Side-chain changes in a minibinder against a bacterial S4 domain protein

The target is a bacterial RNA-binding S4 domain-containing protein.

Target sequence: MEKPRLDKWLWQARLFKTRVLAAREIRAGHVRVNGGRVKPSRSLEQDDLLAIRREGFIQQLRIVDYAARRGPPKEAAMLYEETKATETARLDAAARHKAGTARAPAPAGRPDKRQRRNIRRSLGKG

Starting binder sequence: SREERNRRIEAVREDFAEAIRALRRVAKELERDPDDERALKRLKRVLIKFQLIQESLQIILEEAQ

Modelled complex:
């Protein structure tokens, strides 16, 4: 089994809309692997733990599988396993977006000041 | 909302329970073979899991302010 690049895998898993955006977020330090900053070319291994900065929460997940292609959303979701805390926070954030705004949901948004402080502190230790 | 916070705390409790089970498995593996490199790698991942749990709790606390 080939070990994919982080930027390609993130795009295949539909965690970012484009590979270019994934690479930018990795270089900005918004994606950590096993607690540390990495390059977009980082070779991933099964069971690697990822933390992805999102608007209002940190998306935490474990790599379960690799993909040959970027499949539909259901197949993409099978490539990783989110923590229960992440799943809950993500669904709550999506519900707030529907109720309070017409804004289209996007991966990786700008966190609020409180969330930015927490994310910055957490990522700074990695 | 308070309901959202309670759901997130409950989810963190579930993640913590899973991390404890993972730690117990690693402990058994290392008891059988203290130099098992794969088990030591899994122990490092358990450490990261607890760090992620701490980060989740920190965010929940900060949002309550």
């Amino acid at each position: 089994m080939e070990k994919p690049r982080l930027d390609k895998w993130l795009w295949q898993a539909r965690l970012f809309k484009t590979r270019v955006l994934a690479a930018r977020e990795i270089r900005a330090g918004h994606v950590r692997v096993n607690g540390g900053r990495v390059k977009p070319s980082r070779s991933l291994e099964q069971d690697d733990l990822l933390a992805i900065r999102r608007e209002g929460f940190i998306q935490q997940l474990r790599i379960v599988d690799y993909a040959a292609r970027r499949g539909p959303p259901k197949e993409a979701a099978m490539l990783y396993e989110e923590t229960k805390a992440t799943e809950t926070a993500r669904l709550d954030a999506a519900a707030r977006h529907k109720a309070g705004t017409a804004r289209a949901p996007a991966p990786a948004g700008r966190p609020d000041k409180r969330q930015r402080r927490n994310i910055r502190r957490s990522l700074g230790k990695g | 909302s308070r309901e959202e916070r309670n759901r997130r705390i409950e989810a963190v409790r579930e993640d913590f329970a899973e991390a404890i089970r993972a730690l117990r498995r690693v402990a058994k593996e290392l008891e059988r073979d203290p130099d098992d490199e794969r088990a030591l790698k899994r122990l490092k991942r358990v450490l990261i899991k607890f760090q992620l749990i701490q980060e989740s709790l920190q965010i929940i606390l900060e949002e309550a302010q």

All structures and binding outcomes here are computed predictions, not measurements.

Mutant 1. The change p.Ala11Ser adds a hydroxyl to a small residue in the binder's first helix that rests against target Lys84. Predicted affinity for the target after this change: essentially unchanged. Serine keeps the Lys84 contact and forms a hydrogen bond with target Thr88, which may only repay the cost of taking the hydroxyl out of water. The starting design remains the current lead.

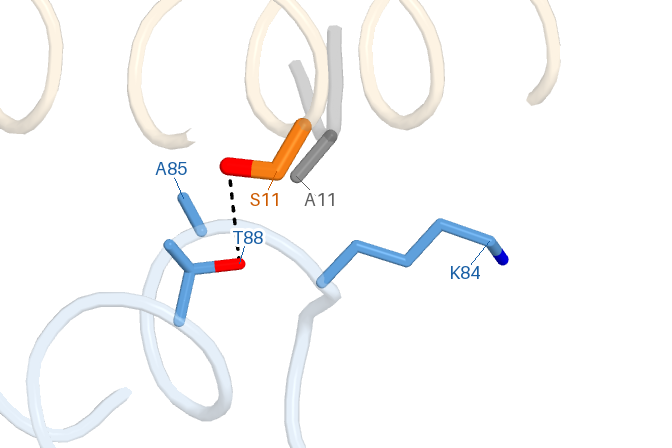
Close-up of p.Ala11Ser with target Lys84, Ala85 and Thr88, showing the old side chain in gray, the new one in orange and target residues in blue. Dashes in these pictures mark polar contacts in a single prediction; the text follows the consensus of the predictions, so the two can differ.

Mutant 2. In the first helix, p.Glu14Tyr replaces a glutamate that only grazes target Lys84. The change appears to improve predicted binding. Tyrosine lies against Lys84, and its broad ring probably covers the hydrocarbon part of the lysine better than glutamate does. This mutant becomes the current lead.

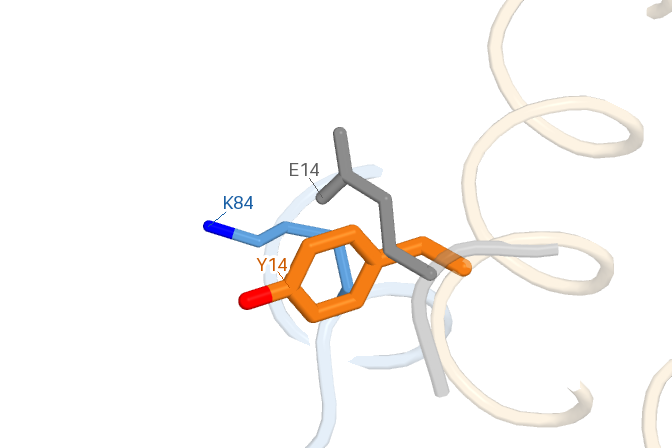
Close-up of p.Glu14Tyr with target Lys84.

Mutant 3. Two changes come together in the binder's second helix, p.Ile48His and p.Leu52Gln. Ile48 touches target Asn34 and Leu49, while Leu52 sits against target Gln60 and hydrogen-bonds to it through its own backbone. Modelled binding, given this pair, drops sharply. His48 bonds to the target backbone at Asn34 but loses Leu49, and Gln52 keeps the Gln60 contacts while bonding to the backbone of target Leu50. The new hydrogen bonds seem a poor trade for nonpolar packing, although neither change can be blamed alone.

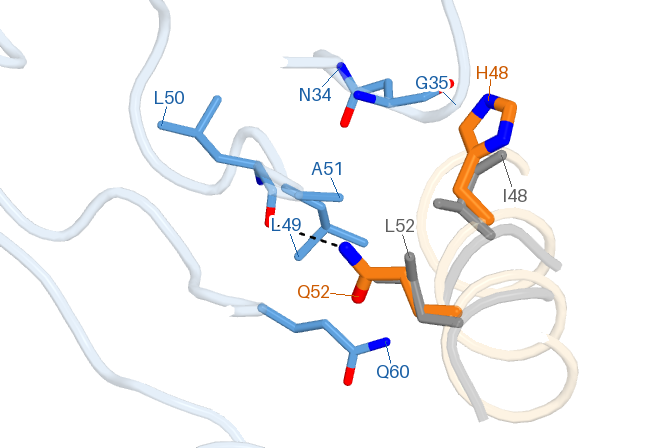
Close-up of p.Ile48His and p.Leu52Gln with target Asn34, Leu49, Leu50 and Gln60.

Mutant 4. The change p.Ala11Phe puts an aromatic ring where the current lead's alanine meets target Lys84 and Thr88. At a quick pass, the prediction is that it hurts binding badly. No reliable bound arrangement emerges, so there are no new contacts to read. Since serine is tolerated here, the likely explanation is that the space against this target helix admits only a small side chain.

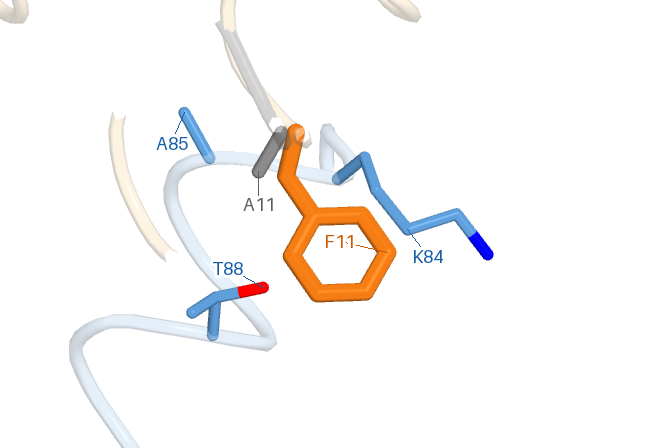
Close-up of p.Ala11Phe, overlaid on the earlier design's pose, with target Lys84, Ala85 and Thr88.

Mutant 5. Next along the first helix, p.Val12Asp replaces a valine in marginal contact with target Ala85. Computed binding strength for this mutant seems lower than for the current lead. Aspartate is just as peripheral, and on the other helix binder Ser56 loses its hydrogen bond to target Gln60. The local contacts do not explain the result, though aspartate's low helix propensity could contribute.

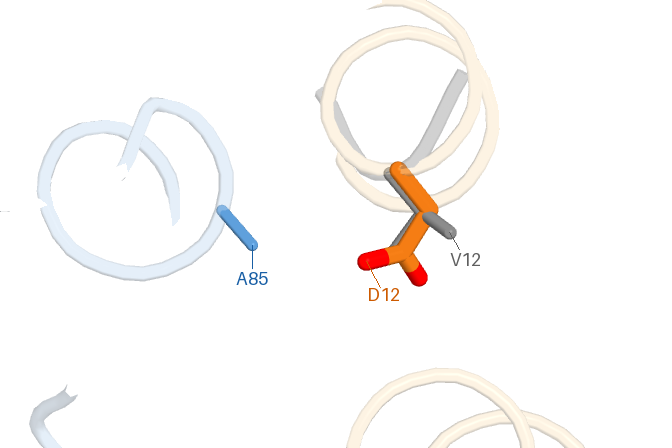
Close-up of p.Val12Asp with target Ala85, the old binder overlaid on the new pose.

Mutant 6. In the second helix, p.Glu55Leu exchanges a glutamate that forms a salt bridge with target Arg32 for a nonpolar residue. Predicted binding of the target deteriorates greatly. Leucine finds target Ile58, but the salt bridge is gone, and binder Glu4 no longer rests on target Asp92. A nonpolar contact apparently cannot stand in for the charge pair here.

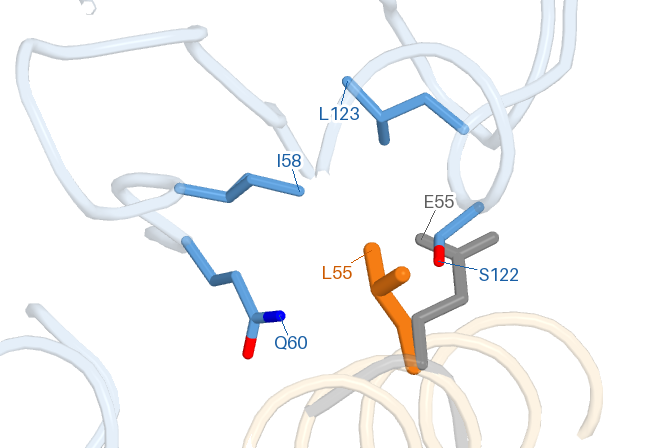
Close-up of p.Glu55Leu with target Ile58 and Gln60, the old binder overlaid on the new pose.

Mutant 7. The change p.Lys49Phe replaces a second-helix lysine that just brushes target Leu49. Expected affinity after the change: greatly reduced. The binder can no longer be placed on the target with confidence. A rigid ring may not fit where a flexible lysine can bend toward solvent, so a light contact need not mean spare room.

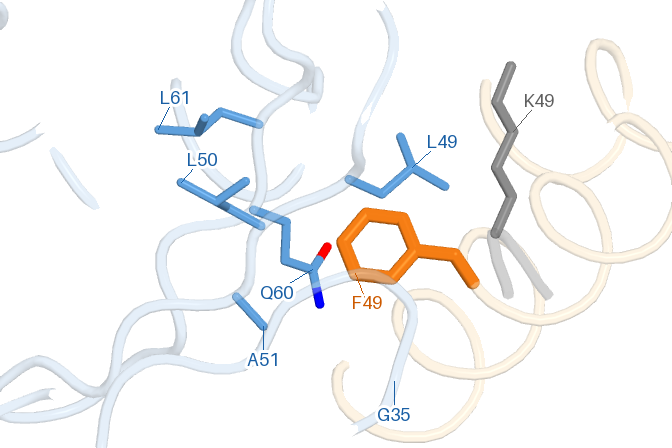
Close-up of p.Lys49Phe, overlaid on the earlier design's pose, with target Leu49, Leu50, Ala51 and Gln60.

Mutant 8. With p.Ile48Phe, a ring replaces the second-helix isoleucine that touches target Asn34 and Leu49. This appears to improve modelled binding. Phenylalanine keeps both partners and also reaches target Arg32, Gly35 and Ala51. Binder Arg45 now meets target Asn34, and binder Leu52 meets target Ala51 while giving up its backbone hydrogen bond to target Gln60. The flat ring probably covers this patch of strands and loop more fully than a branched chain can. The mutant becomes the current lead, carrying Tyr14 and Phe48.

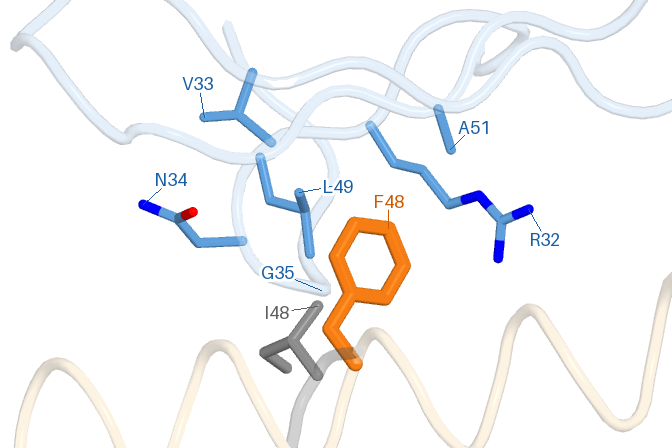
Close-up of p.Ile48Phe with target Arg32, Asn34, Gly35, Leu49 and Ala51.

Mutant 9. At the same position, p.Phe48Met puts a flexible nonpolar chain in place of the ring spanning target Arg32, Asn34, Gly35, Leu49 and Ala51. Computed binding, given methionine, drops steeply. Of those partners only Asn34 remains. Binder Leu52 regains its backbone bond to target Gln60, but binder Arg8 loses a hydrogen bond to target Gly56, and binder Ala11 parts from target Ala85 and Thr88. Shape, and not hydrophobicity alone, seems to matter here, perhaps also for seating the other helix.

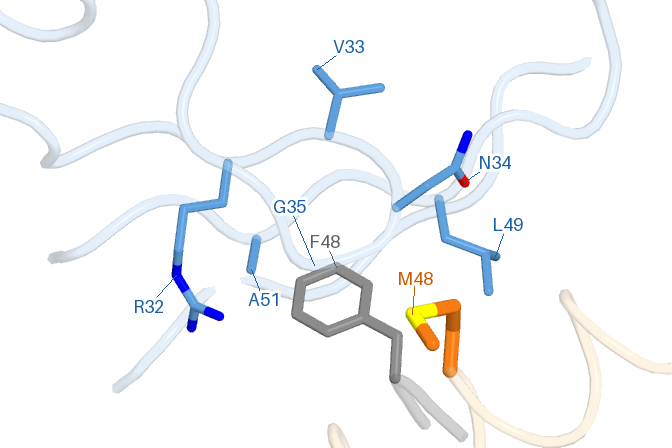
Close-up of p.Phe48Met with target Arg32, Asn34, Gly35, Leu49 and Ala51.

Mutant 10. The change p.Gln51Ile replaces a second-helix glutamine that scarcely reaches target Arg32. At first look, it seems binding-neutral in the prediction. Isoleucine makes no persistent contact with the target, which suggests that the position contributes little to the interface. The current lead keeps Gln51.

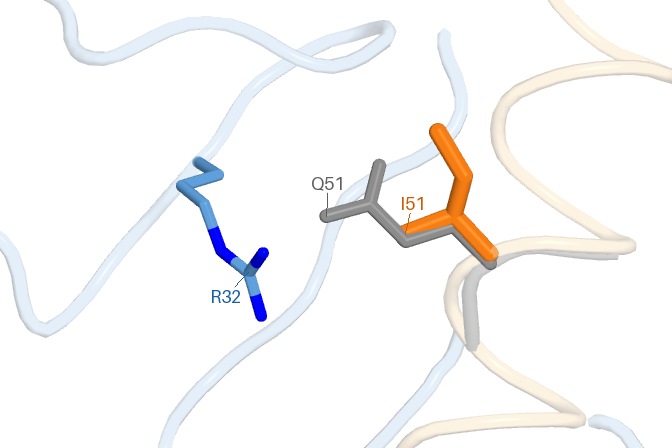
Close-up of p.Gln51Ile with target Arg32.

Mutant 11. The changes p.Glu4Arg and p.Glu63Gln lie near opposite ends of the binder chain. Glu4, in the first helix, forms a salt bridge with target Arg96 but also sits against the like-charged target Asp92, while Glu63, in the second, skims target Gly56. Predicted binding strength for the double mutant seems higher than for the current lead. Arg4 now makes a salt bridge with Asp92 instead of Arg96, Gln63 hydrogen-bonds to the Gly56 backbone, and binder Arg45 gains contact with target Leu49. Relief of charge repulsion and the new amide's hydrogen bond are both plausible causes, and their shares cannot be separated. Both changes join the current lead.

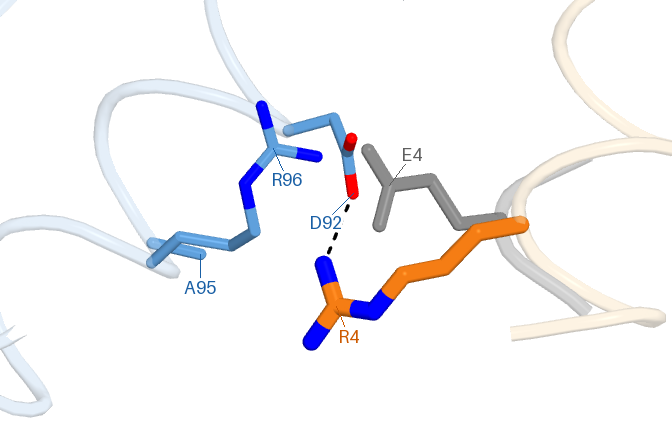
Close-up of p.Glu4Arg with target Asp92, Ala95 and Arg96.

Mutant 12. The change p.Arg32Ala shortens the binder's own Arg32, a first-helix residue with no lasting target contact. Modelled binding of the target remains comparable. Alanine makes no such contact either, so the position is probably too far from the interface to matter. The change is not carried forward.

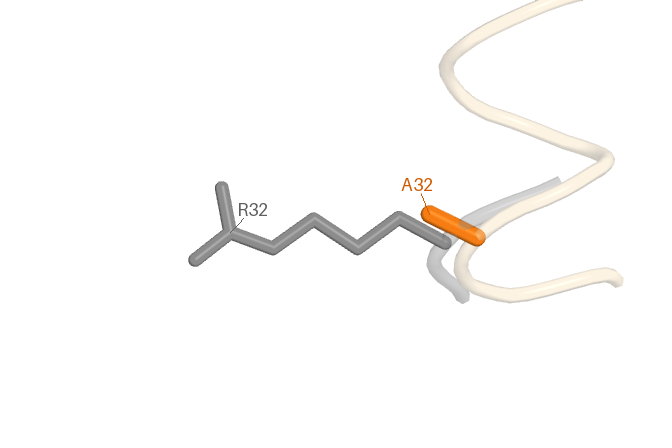
Close-up of p.Arg32Ala in the binder, with no target residue near enough to be drawn.

Mutant 13. In the first helix, p.Arg8Tyr replaces an arginine that hydrogen-bonds to the backbone of target Gly56, in a loop. Computed affinity after the change: reduced. Tyrosine lies instead along the target helix at Ala85, Thr88 and Ala89, and binder Ala11 loses touch with Thr88. The added packing apparently does not make up for the lost link to the loop and the disturbed fit nearby.

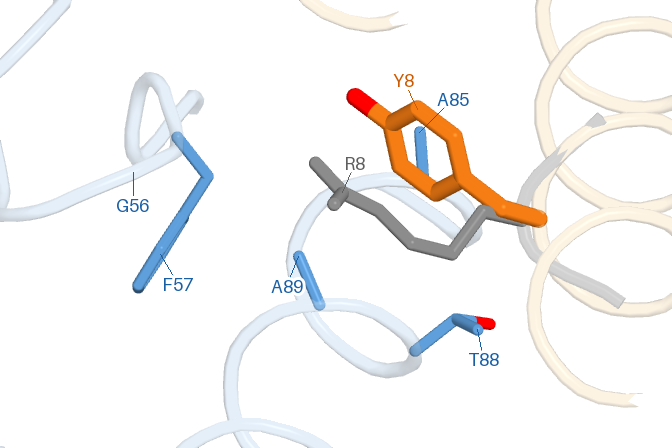
Close-up of p.Arg8Tyr with target Gly56, Ala85, Thr88 and Ala89.

Mutant 14. The change p.Leu52Arg replaces the second-helix leucine lying against target Ala51 and Gln60. It appears to impair predicted binding severely. The calculation yields no trustworthy complex. A long, charged side chain is probably hard to bury against these target strands, where a compact nonpolar one fits.

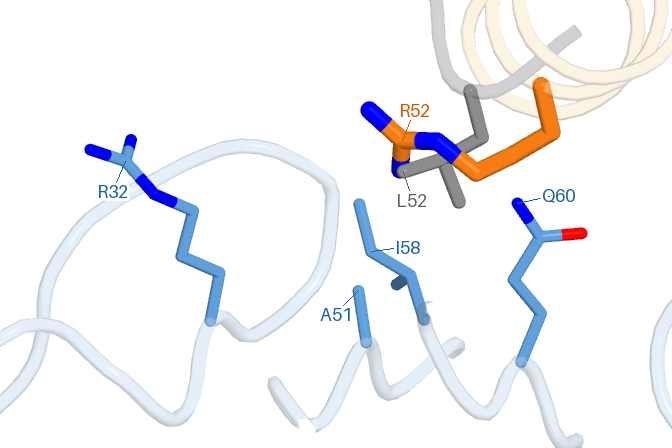
Close-up of p.Leu52Arg with target Arg32, Ala51, Ile58 and Gln60.

Mutant 15. This mutant combines p.Arg45Glu and p.Glu55Asp in the second helix. Arg45 touches target Asn34, Asp47 and Leu49 and hydrogen-bonds to the Asp47 backbone, while Glu55 pairs with target Arg32 and touches target Ile58. Expected binding, given both changes, falls a long way. No dependable binding mode is found. Glu45 may be repelled by target Asp47 and Asp48, and Asp55 may be too short to reach target Arg32, but the pair does not reveal which matters more.

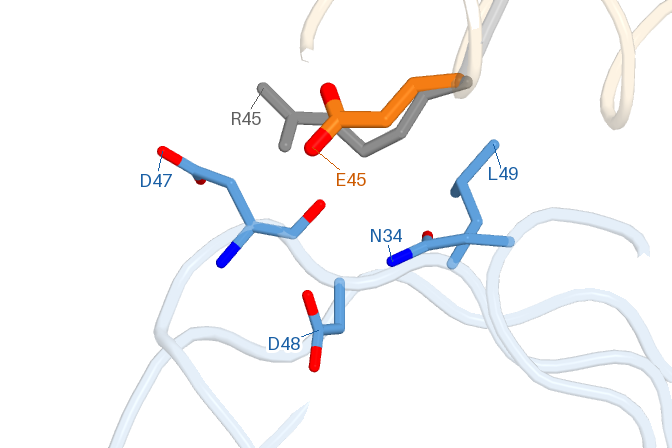
Close-up of p.Arg45Glu, overlaid on the earlier design's pose, with target Asn34, Asp47, Asp48 and Leu49.

Mutant 16. Here p.Arg45Phe accompanies p.Ile59Arg. Arg45 has the contacts around target Asp47 just described, and Ile59, further along the second helix, nestles against target Phe57 and Ile58. On a quick reading of the prediction, the pair seems to hurt binding greatly. The binder's placement becomes uncertain. Phenylalanine cannot donate arginine's side-chain hydrogen bond, and Arg59 brings charge to a nonpolar patch, so either or both could be responsible.

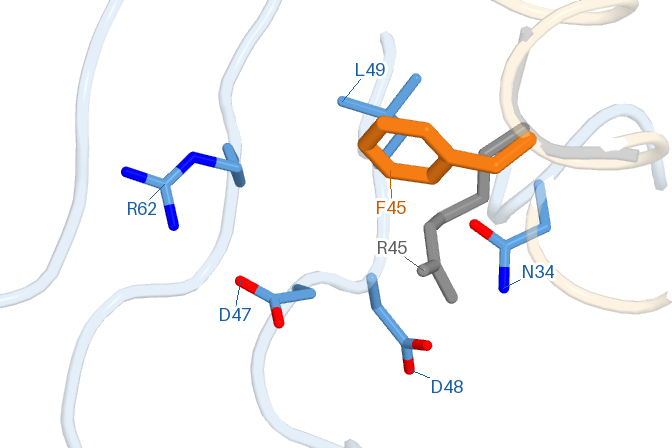
Close-up of p.Arg45Phe, overlaid on the earlier design's pose, with target Asn34, Asp47, Asp48 and Leu49.

Mutant 17. The changes p.Ala11Arg and p.Phe48His alter both helices. Ala11 sits against target Lys84 and Thr88, and Phe48 covers the target patch around Asn34 and Leu49. Modelled binding strength seems far lower than for the current lead. There is no convincing complex to inspect. Arginine may be too bulky for binder position 11 and histidine too polar for position 48, which agrees with earlier mutants, though neither change is tested alone.

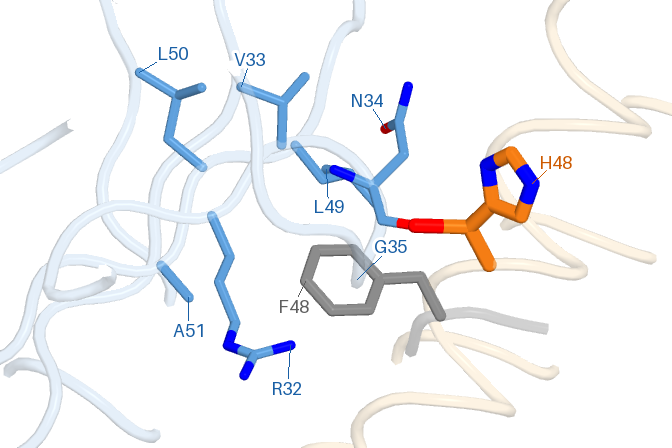
Close-up of p.Phe48His with target Arg32, Asn34, Gly35, Leu49 and Ala51.

Mutant 18. The change p.Ile59Phe enlarges the second-helix residue that rests on target Phe57 and Ile58. Predicted binding of the target deteriorates sharply. The ring keeps both partners and adds target Gly56, while binder Ala11 loses contact with target Thr88. These contacts do not account for so large a loss, although the extra bulk may nudge the binder out of its seat.

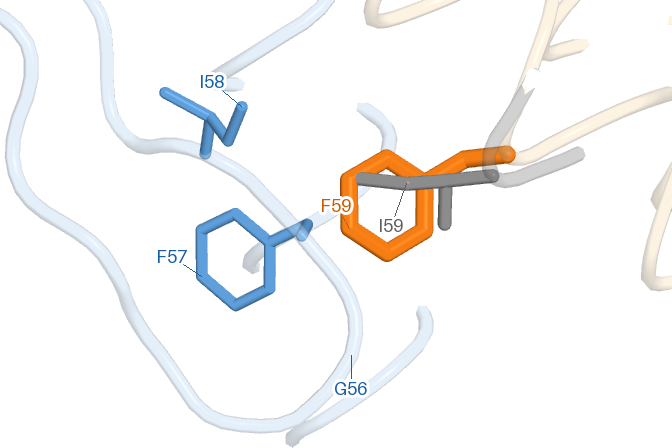
Close-up of p.Ile59Phe with target Gly56, Phe57 and Ile58.

The best design overall is mutant 11, which carries p.Glu4Arg, p.Glu14Tyr, p.Ile48Phe and p.Glu63Gln. It is predicted to bind far better than the starting design, and its interface is modelled with confidence.

Final binder sequence: SRERRNRRIEAVRYDFAEAIRALRRVAKELERDPDDERALKRLKRVLFKFQLIQESLQIILEQAQ

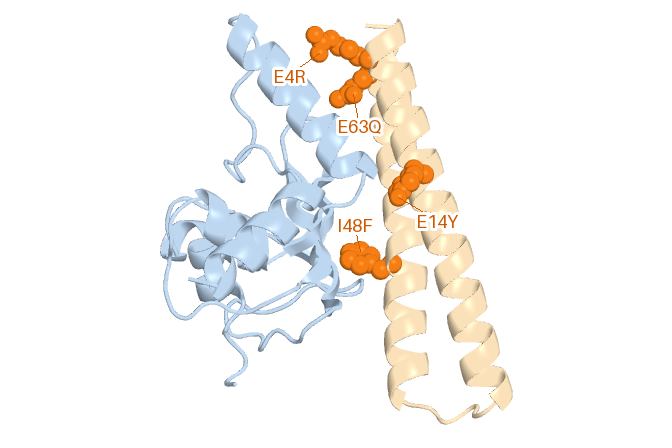
The whole final complex, with the target in pale blue, the binder in pale orange and the side chains that differ from the start as orange spheres.

Against the target's strands and loops, the predictions favor a second binder helix with closely fitted nonpolar residues: phenylalanine at 48, leucine at 52 and isoleucine at 59. Among the polar residues beside them, they favor glutamate at 55, paired with target Arg32. Binder Arg45, Ser56 and Gln63 supply hydrogen bonds to target Asp47, Gln60 and Gly56 respectively, though no mutant isolates their contributions.

On the binder's first helix, the predictions favor a small residue at 11, either alanine or serine, tyrosine at 14 against target Lys84, and arginine at 8 reaching the backbone of target Gly56. Arginine at 4 complements target Asp92, but its support comes only in combination with binder Gln63. Binder Asp15, which is never varied, hydrogen-bonds to the target backbone at Lys84 and Ala85.

The predictions disfavor aromatic bulk at binder positions 8, 11, 49 and 59, aspartate at 12, methionine at 48, arginine at 52 and leucine at 55. Paired changes also argue, less directly, against polar residues at 48, 52 and 59. Extra contacts are no guarantee of stronger predicted binding: the favored side chains match the local shape and charge of the target while leaving both binder helices seated.